Target, a lipocalin family protein from Dyadobacter: MTKLLFALTIPLFLLACKKDSPKPDPTIQTIVGTWKHTAYEKNVNGVKTWAPIDVEPHYMTFRSDGLIVDSNGLPQCCAPKAYYVNGVLFEVQPKETVPVNDQCGLVDCISCDTWNIEQTENELIVTICQPHNLKSKYIRE

Starting design, an 82-residue minibinder: GKKEEALKILKKIGYKTIQGLVMQGEDNPDEVVAKIKPDFEAIKKLGMTDLLKRFLRINIKYVPHALIRLIYHAALKYVESQ

Folding the sequences together gives this model.
């Protein structure tokens, strides 16, 4: 009496541990990705109010190494070399040579060494060192 | 030359005029653009309108400050309507 054993060997293919990028520093882990500028703070008779962005939106992308880039992967002009995320300083130190973005020479940058980023779930509140502490709101894409 | 002269005007527009007005509390993009229209005409008279439009588009793309970027949007809309 011959037992036909159909041993279906399940192929244990480790189907591709694809490393898309290095693991981010814990400080910036939650801000990695693309963010849409949706609102800005304006001062109306001494009261700060949120106003919507009602023109074509601006996007900001944080890479896993913390470099801020545009939609083509080129460095964002006016980006700081360091920024605070929820009160913790992160210094941007890419491990590979950063490509040059030739367009930045025409950009009217405010001289700011650091930005302040307050991140909650799907929202960033970004303060650039403007004297009036007016803020920008970004929403995760 | 004409390009260098236009670049000096563009630097004045950004650094001294737009940033200065925003820091003083100006918050209406059309009112800011109205104050820089003579500079746009000066660049046009130099034959450098394409440089002006490129400057405005690049600043729209890269300036992270919301109100300043909205001013550049309003400026480009004005310049393209001329």
């Amino acid at each position: 009496m011959t037992k036909l054993l159909f041993a279906l060997t399940i192929p244990l293919f480790l189907l591709a541990c694809k490393k898309d990028s290095p693991k981010p520093d814990p400080t910036i882990q939650t801000i990695v990705g693309t963010w849409k500028h949706t609102a800005y703070e304006k001062n109306v008779n001494g009261v700060k109010t949120w106003a919507p962005i009602d023109v074509e939106p601006h996007y900001m992308t944080f890479r896993s190494d913390g470099l801020i880039v545009d939609s083509n992967g080129l460095p964002q002009c006016c980006a700081p070399k360091a920024y605070y995320v929820n009160g913790v300083l992160f210094e941007v130190q890419p491990k590979e040579t950063v490509p040059v973005n030739d367009q930045c020479g025409l950009v009217d940058c405010i001289s700011c060494d650091t930005w302040n980023i307050e991140q909650t779930e799907n929202e960033l509140i970004v303060t650039i060192c403007q004297p009036h502490n007016l803020k920008s709101k970004y929403i995760r894409e | 030359g004409k390009k260098e002269e236009a670049l000096k005007i563009l630097k004045k527009i950004g650094y001294k005029t737009i940033q200065g007005l925003v820091m003083q509390g100006e918050d209406n993009p059309d009112e800011v653009v109205a104050k820089i229209k003579p500079d746009f005409e000066a660049i046009k008279k130099l034959g450098m309108t394409d440089l002006l439009k490129r400057f405005l588009r690049i600043n729209i793309k890269y300036v992270p400050h919301a109100l300043i970027r909205l001013i550049y949007h309003a400026a480009l809309k004005y310049v393209e309507s001329q």

The site includes a stretch where the target's hydrophobic Leu106, Val107 and Ile110 flank acidic Asp108, met by binder helices 1 and 3. The binder loop after helix 3 rests against target Cys78, Trp115 and Ile128, while helix 4 covers target His37, Tyr40 and Val55. All structures and binding outcomes here are computed, not measured. Mutations are always in the binder.

## Step 1: Positions 19, 59 and 69

The mutations are Gln19 to Asn, Asn59 to Trp and Arg69 to Tyr. The original residues all hydrogen-bond to the target: Gln19 to Asp108, Asn59 to the Leu106 and Asp108 backbone, and Arg69 to His37.

Following these mutations, the target is predicted to be bound far worse than by the starting design, which stays. No reliable placement of the binder emerges, so contacts cannot explain the loss.

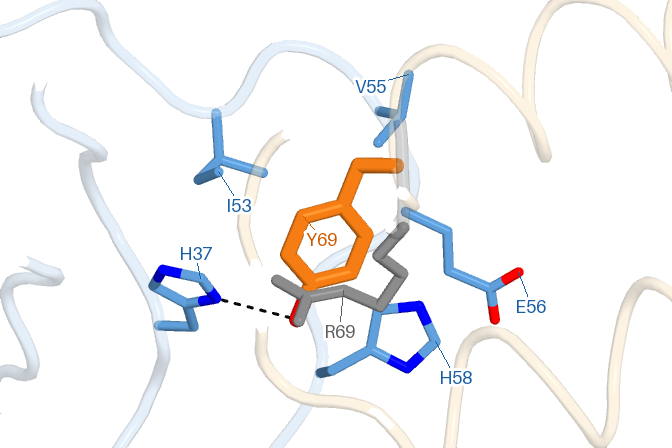
Arg69 to Tyr, with the old side chain gray, the new one orange, and target residues including His37 and His58 blue. Dashes in these pictures mark polar contacts in a single prediction; only those that persist from model to model count as bonds in the text.

## Step 2: Positions 19 and 58

Gln19 to His comes with Ile58 to Leu. Gln19 touches target Asp108 and Ile110, and Ile58 touches target Leu106.

The binding outlook is likely positive, and both mutations are kept. His19 retains the same neighbors, while Leu58 also reaches target Gln103. Binder Leu51 and Arg54 now meet Leu106, so fuller burial of that leucine may help, though neither mutation is tested alone.

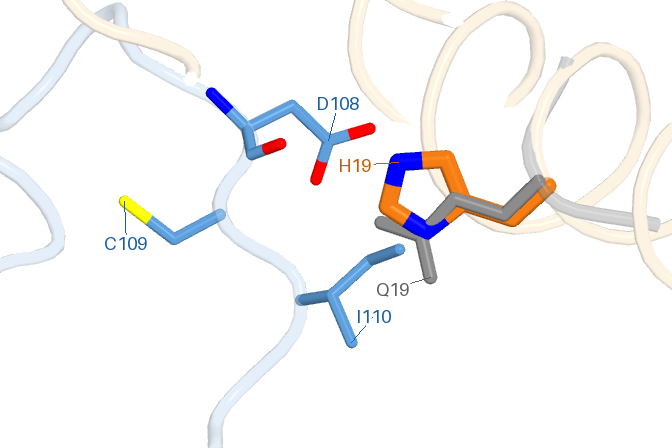
Gln19 to His beside target Asp108, Cys109 and Ile110.

## Step 3: Position 55

Phe55 to Ser replaces a helix 3 ring that now only grazes target Leu106.

Introducing serine increases predicted affinity, and it carries forward. Ser55 sits against Leu106 and hydrogen-bonds to its backbone. A small hydroxyl probably suits this exposed backbone better than a bulky ring.

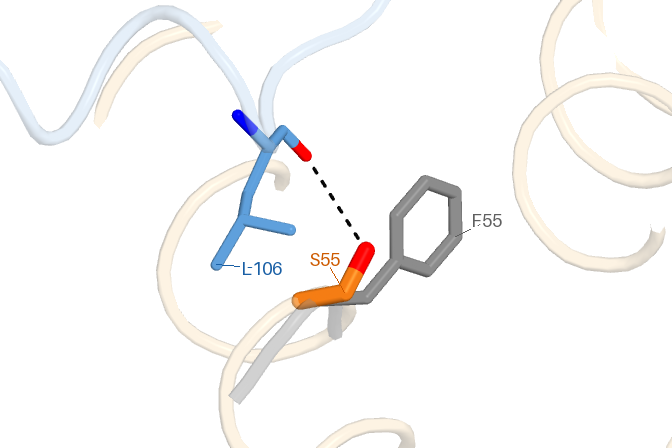
Phe55 to Ser beside target Leu106.

## Step 4: Positions 7, 11 and 66

This step combines Leu7 to Ala, Lys11 to Pro and Ala66 to Leu. Leu7 brushes target Leu106, Lys11 bonds to the target's Gly105 backbone and forms a salt bridge with Asp108, and Ala66 touches target Tyr40.

Relative to the best design so far, modelled affinity is sharply lowered, and the set is dropped. Leu66 adds target His37 and Ile53, but positions 7 and 11 lose contact. Proline may disrupt helix 1.

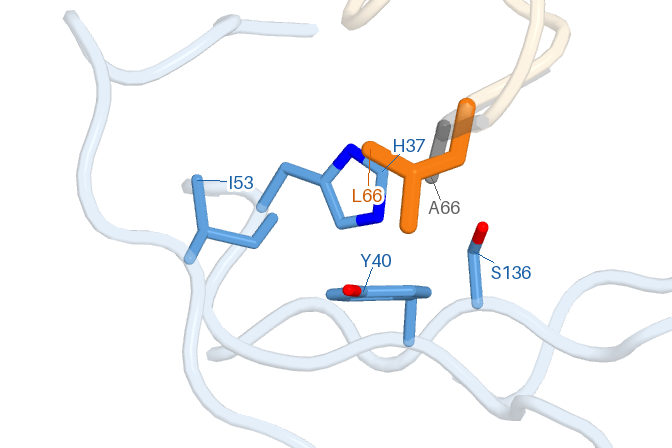
Ala66 to Leu near target His37, Tyr40 and Ile53.

## Step 5: Positions 11 and 66

Lys11 to Arg and Ala66 to Glu alter the partners of target Asp108 and Tyr40, respectively.

Binding-wise, the variant is predicted to be impaired and is set aside. Arg11 only skims Asp108. Glu66 touches Tyr40 and hydrogen-bonds to target His37, which binder Arg69 no longer lies against. The cost could arise at either position.

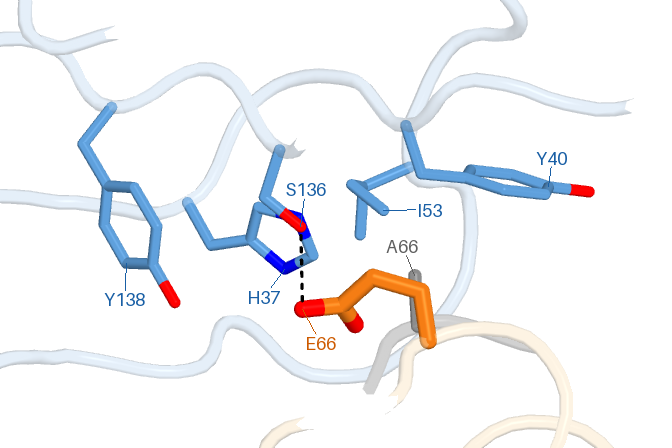
Ala66 to Glu near target His37, Tyr40 and Ile53.

## Step 6: Position 14

Gly14 to Asp adds a side chain where helix 1 lightly meets target Asp108.

Here aspartate lowers predicted binding, so glycine stays. Asp14 presses against Asp108, and binder His19 loses a hydrogen bond to that residue's backbone. Repulsion between the carboxylates is the likely cause.

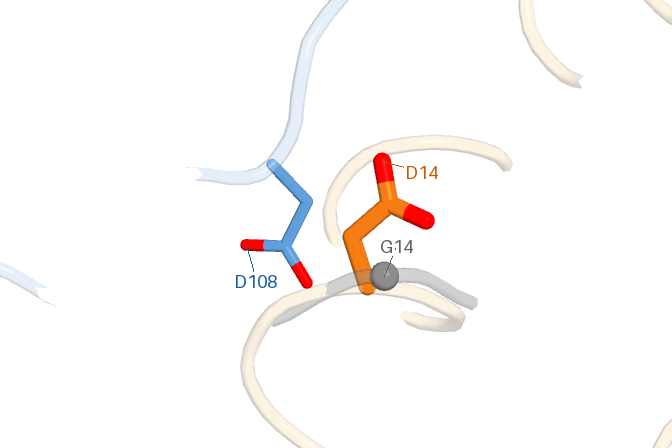
Gly14 to Asp beside target Asp108.

## Step 7: Position 63

Val63 to Ser changes a loop residue in glancing contact with target His58, Cys78, Val107 and Asp108.

The target is expected to be bound about as well as by the best design so far, which is retained. Ser63 brushes only His58, suggesting that valine's light contacts contribute little.

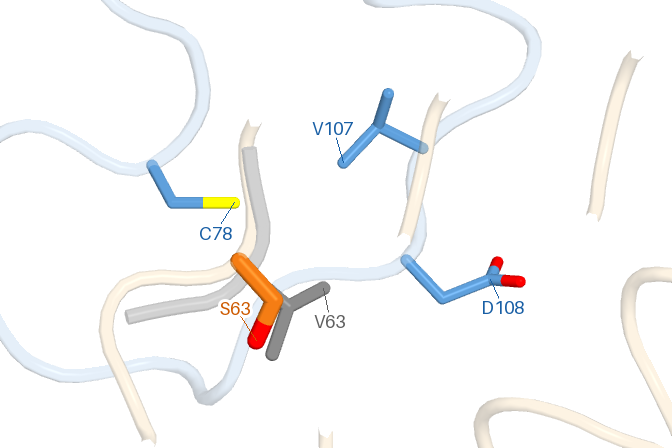
Val63 to Ser near target Cys78, Val107 and Asp108.

## Step 8: Positions 11, 58 and 69

The mutations are Lys11 to Glu, Leu58 to Phe and Arg69 to Glu. Lys11 pairs with target Asp108, Leu58 covers target Gln103 and Leu106, and Arg69 lies along target His37 and His58.

The predicted binding outlook is strongly negative, and none is kept. Phe58 and Glu69 keep their positions' partners, but Glu11 disengages, and binder His19 and Lys61 lose hydrogen bonds. Added negative charge may be unwelcome near the target's Asp108 and Glu56.

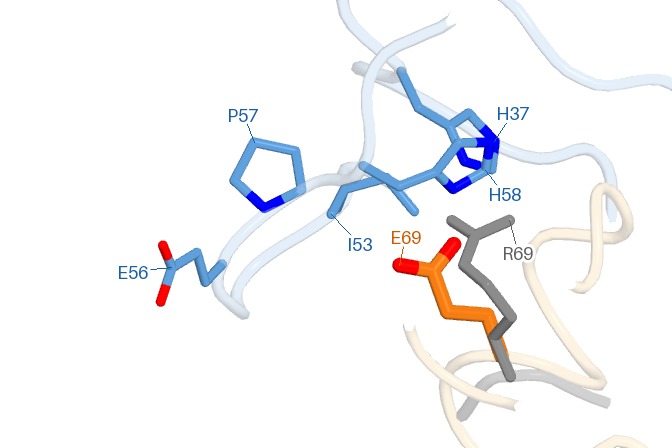
Arg69 to Glu near target His37, Glu56 and His58.

## Step 9: Positions 22 and 51

Val22 to Leu accompanies Leu51 to Val. Val22 grazes target Pro131 and His132, while Leu51 rests on target Leu106.

Introducing the pair greatly decreases computed affinity, and it is discarded. Leu22 meets Pro131 more fully, but Val51 loses contact and binder His19 loses its backbone bond. Valine may be too short to cover Leu106, or the larger Leu22 may shift helix 1.

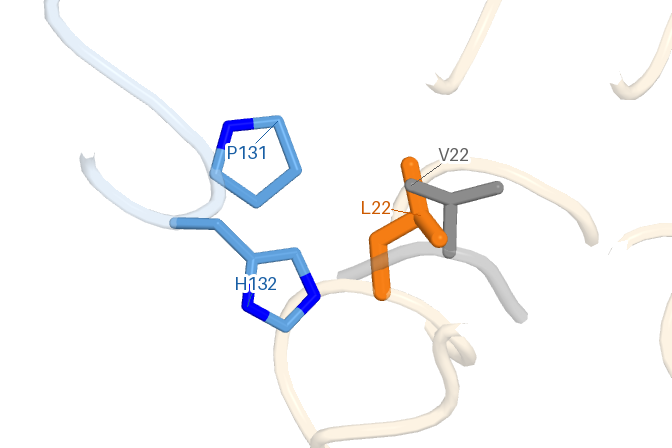
Val22 to Leu beside target Pro131 and His132.

## Step 10: Positions 62, 69 and 72

Consider Tyr62 to Phe, Arg69 to Phe and Tyr72 to Ser. Tyr62 hydrogen-bonds to target Asp70, Asn101 and Gln103, Arg69 bonds to target His37, and Tyr72 skims target Asp108.

Predicted affinity falls far below that of the best design so far, which stands. Both phenylalanines touch the target but cannot make the side-chain hydrogen bonds, and Ser72 makes no lasting contact. The missing polar interactions plausibly matter, though their shares are unknown.

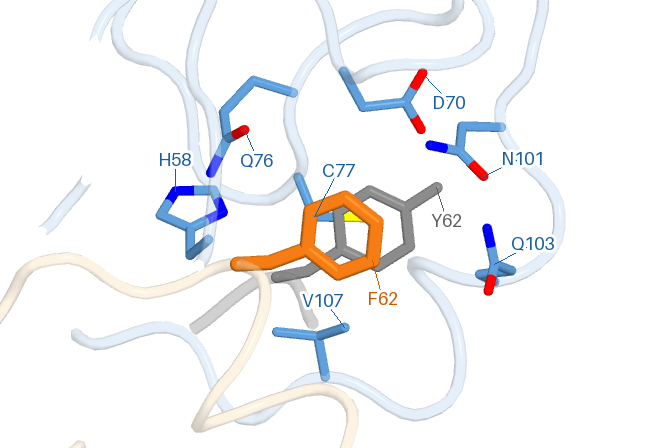
Tyr62 to Phe among target residues including Asp70, Asn101 and Gln103.

## Step 11: Positions 11 and 65

Lys11 to Asn replaces the partner of target Gly105 and Asp108, and His65 to Thr changes a loop residue lying on target Ile128.

Here the pair keeps modelled binding about steady and is not adopted. Asn11 and Thr65 only brush Asp108 and Ile128, respectively, while binder Ala66 gains target Ile53. The Lys11 salt bridge therefore seems dispensable.

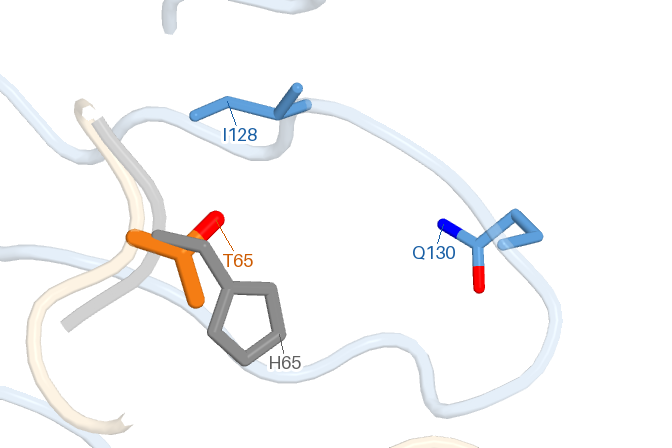
His65 to Thr near target Ile128 and Gln130.

## Step 12: Positions 11, 66 and 67

This step combines Lys11 to Arg, Ala66 to Glu and Leu67 to Pro. Lys11 pairs with target Asp108, Ala66 touches target Tyr40, and Leu67 has no consistent target partner.

Following these mutations, the target is predicted to be bound better, and all three carry forward. Arg11 skims Asp108, Glu66 meets target Tyr40 and Ile53, and Pro67 settles on Tyr40. Binder Arg69 trades target His37 for the Glu56 backbone.

Only Pro67 distinguishes this variant from step 5, so it makes the difference in this background. Proline often suits a helix's first turn, and here it may steady the start of helix 4 while laying its ring against the tyrosine.

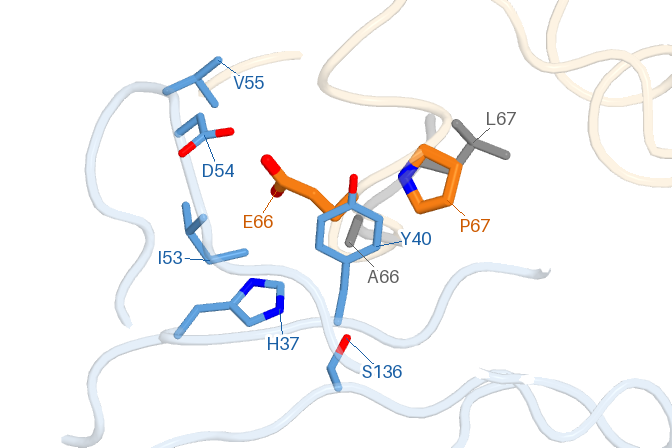
Ala66 to Glu and Leu67 to Pro near target His37, Tyr40 and Ile53.

## Step 13: Position 63

Val63 to Ser is tried on the updated design, where valine still grazes target His58, Cys78, Val107 and Asp108.

The binding outlook is likely neutral, and valine remains. Ser63 again keeps only a light touch on His58, supporting a minor role for this side chain.

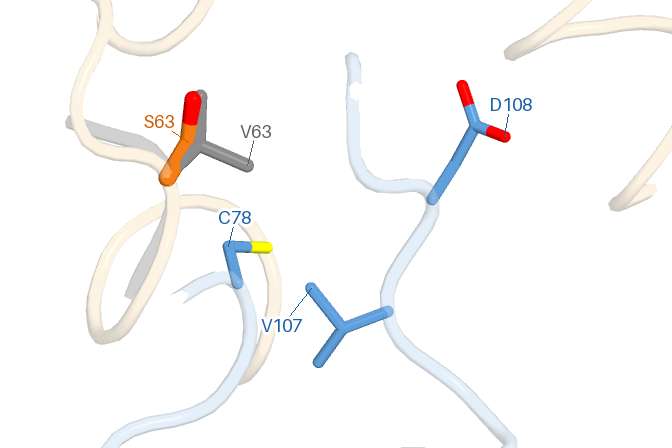
Val63 to Ser beside target Cys78, Val107 and Asp108.

## Step 14: Positions 58, 59 and 65

The mutations are Leu58 to Thr, Asn59 to Trp and His65 to Leu. Leu58 touches target Gln103 and Leu106, Asn59 bonds to the target's Leu106 and Asp108 backbone, and His65 contacts target Ile110 and Ile128.

Introducing them steeply decreases predicted affinity, and they are dropped. Thr58 adds target Val107, Leu65 keeps only Ile128, and Trp59 lies on Val107 and Asp108 without the backbone bonds. Trp59 also appears in step 1, making it a suspect, although it is never tested alone.

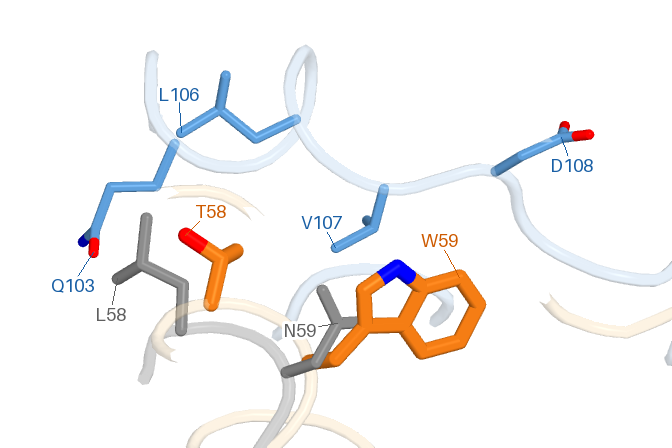
Asn59 to Trp and Leu58 to Thr near target Gln103, Leu106, Val107 and Asp108.

## Step 15: Position 73

Consider His73 to Arg, at a helix 4 position resting on target Val55.

Computed affinity is neither clearly raised nor lowered, so histidine stays. Arg73 keeps Val55 and adds a salt bridge to target Glu56. Competition from water may leave that ion pair little net benefit.

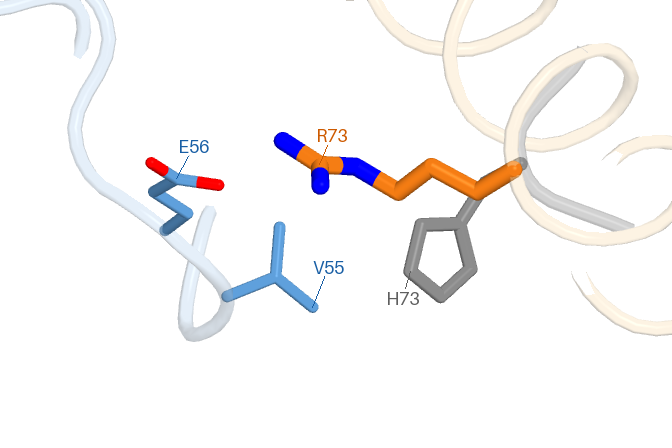
His73 to Arg beside target Val55 and Glu56.

## Step 16: Positions 36 and 77

Ile36 to Val in helix 2 and Lys77 to Glu in helix 4 change residues with no persistent target contact.

Binding-wise, the variant is predicted to be essentially unchanged and is not kept. Neither new residue engages the target, which probably explains the result.

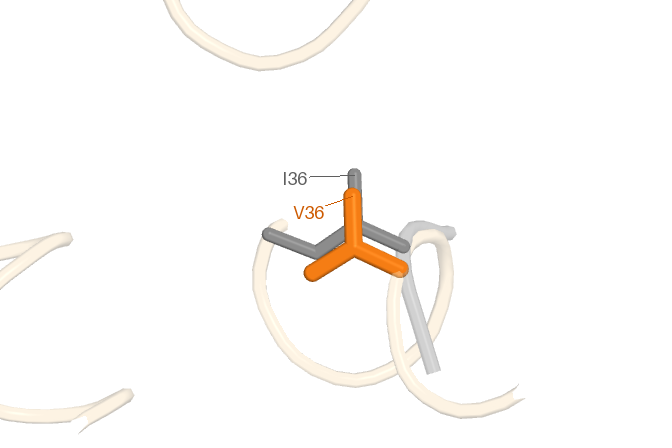
Ile36 to Val, with no target residue close enough to draw.

## The resulting design

The best design overall comes from step 12 and is predicted to bind far better than the start. It carries Lys11 to Arg, Gln19 to His, Phe55 to Ser, Ile58 to Leu, Ala66 to Glu and Leu67 to Pro.

Its sequence: GKKEEALKILRKIGYKTIHGLVMQGEDNPDEVVAKIKPDFEAIKKLGMTDLLKRSLRLNIKYVPHEPIRLIYHAALKYVESQ

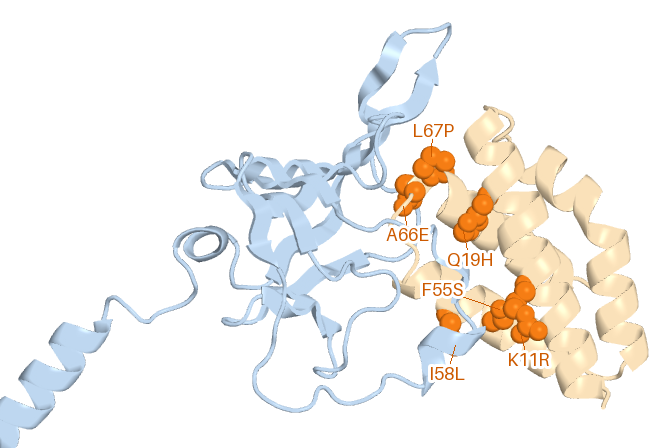
The final complex, with the target pale blue, the binder pale orange, and side chains that differ from the start as orange spheres.

## What this target wants

Along target Leu106 to Ile110, the predictions favor hydrophobic cover combined with hydrogen bonds to the backbone. Binder Leu51 and Leu58 supply the cover, and Ser55, Asn59 and His19 supply the bonds. Of these, only serine at 55 is supported by a mutation made alone.

Elsewhere, the favored binder keeps Tyr62, whose hydroxyl reaches a polar patch around target Asp70, and the never-varied Pro64 against target Trp115. Helix 4 does best with proline at 67 against target Tyr40. It also retains Arg69, whose replacements all occur in combinations that fare much worse.

The predictions argue against an acidic residue at binder position 14, next to target Asp108. Less directly, they disfavor tryptophan at 59, a shorter side chain at 51 and proline within helix 1. Binder positions 63 and 73 tolerate the changes tried, and salt bridges from 11 or 73 appear to add little.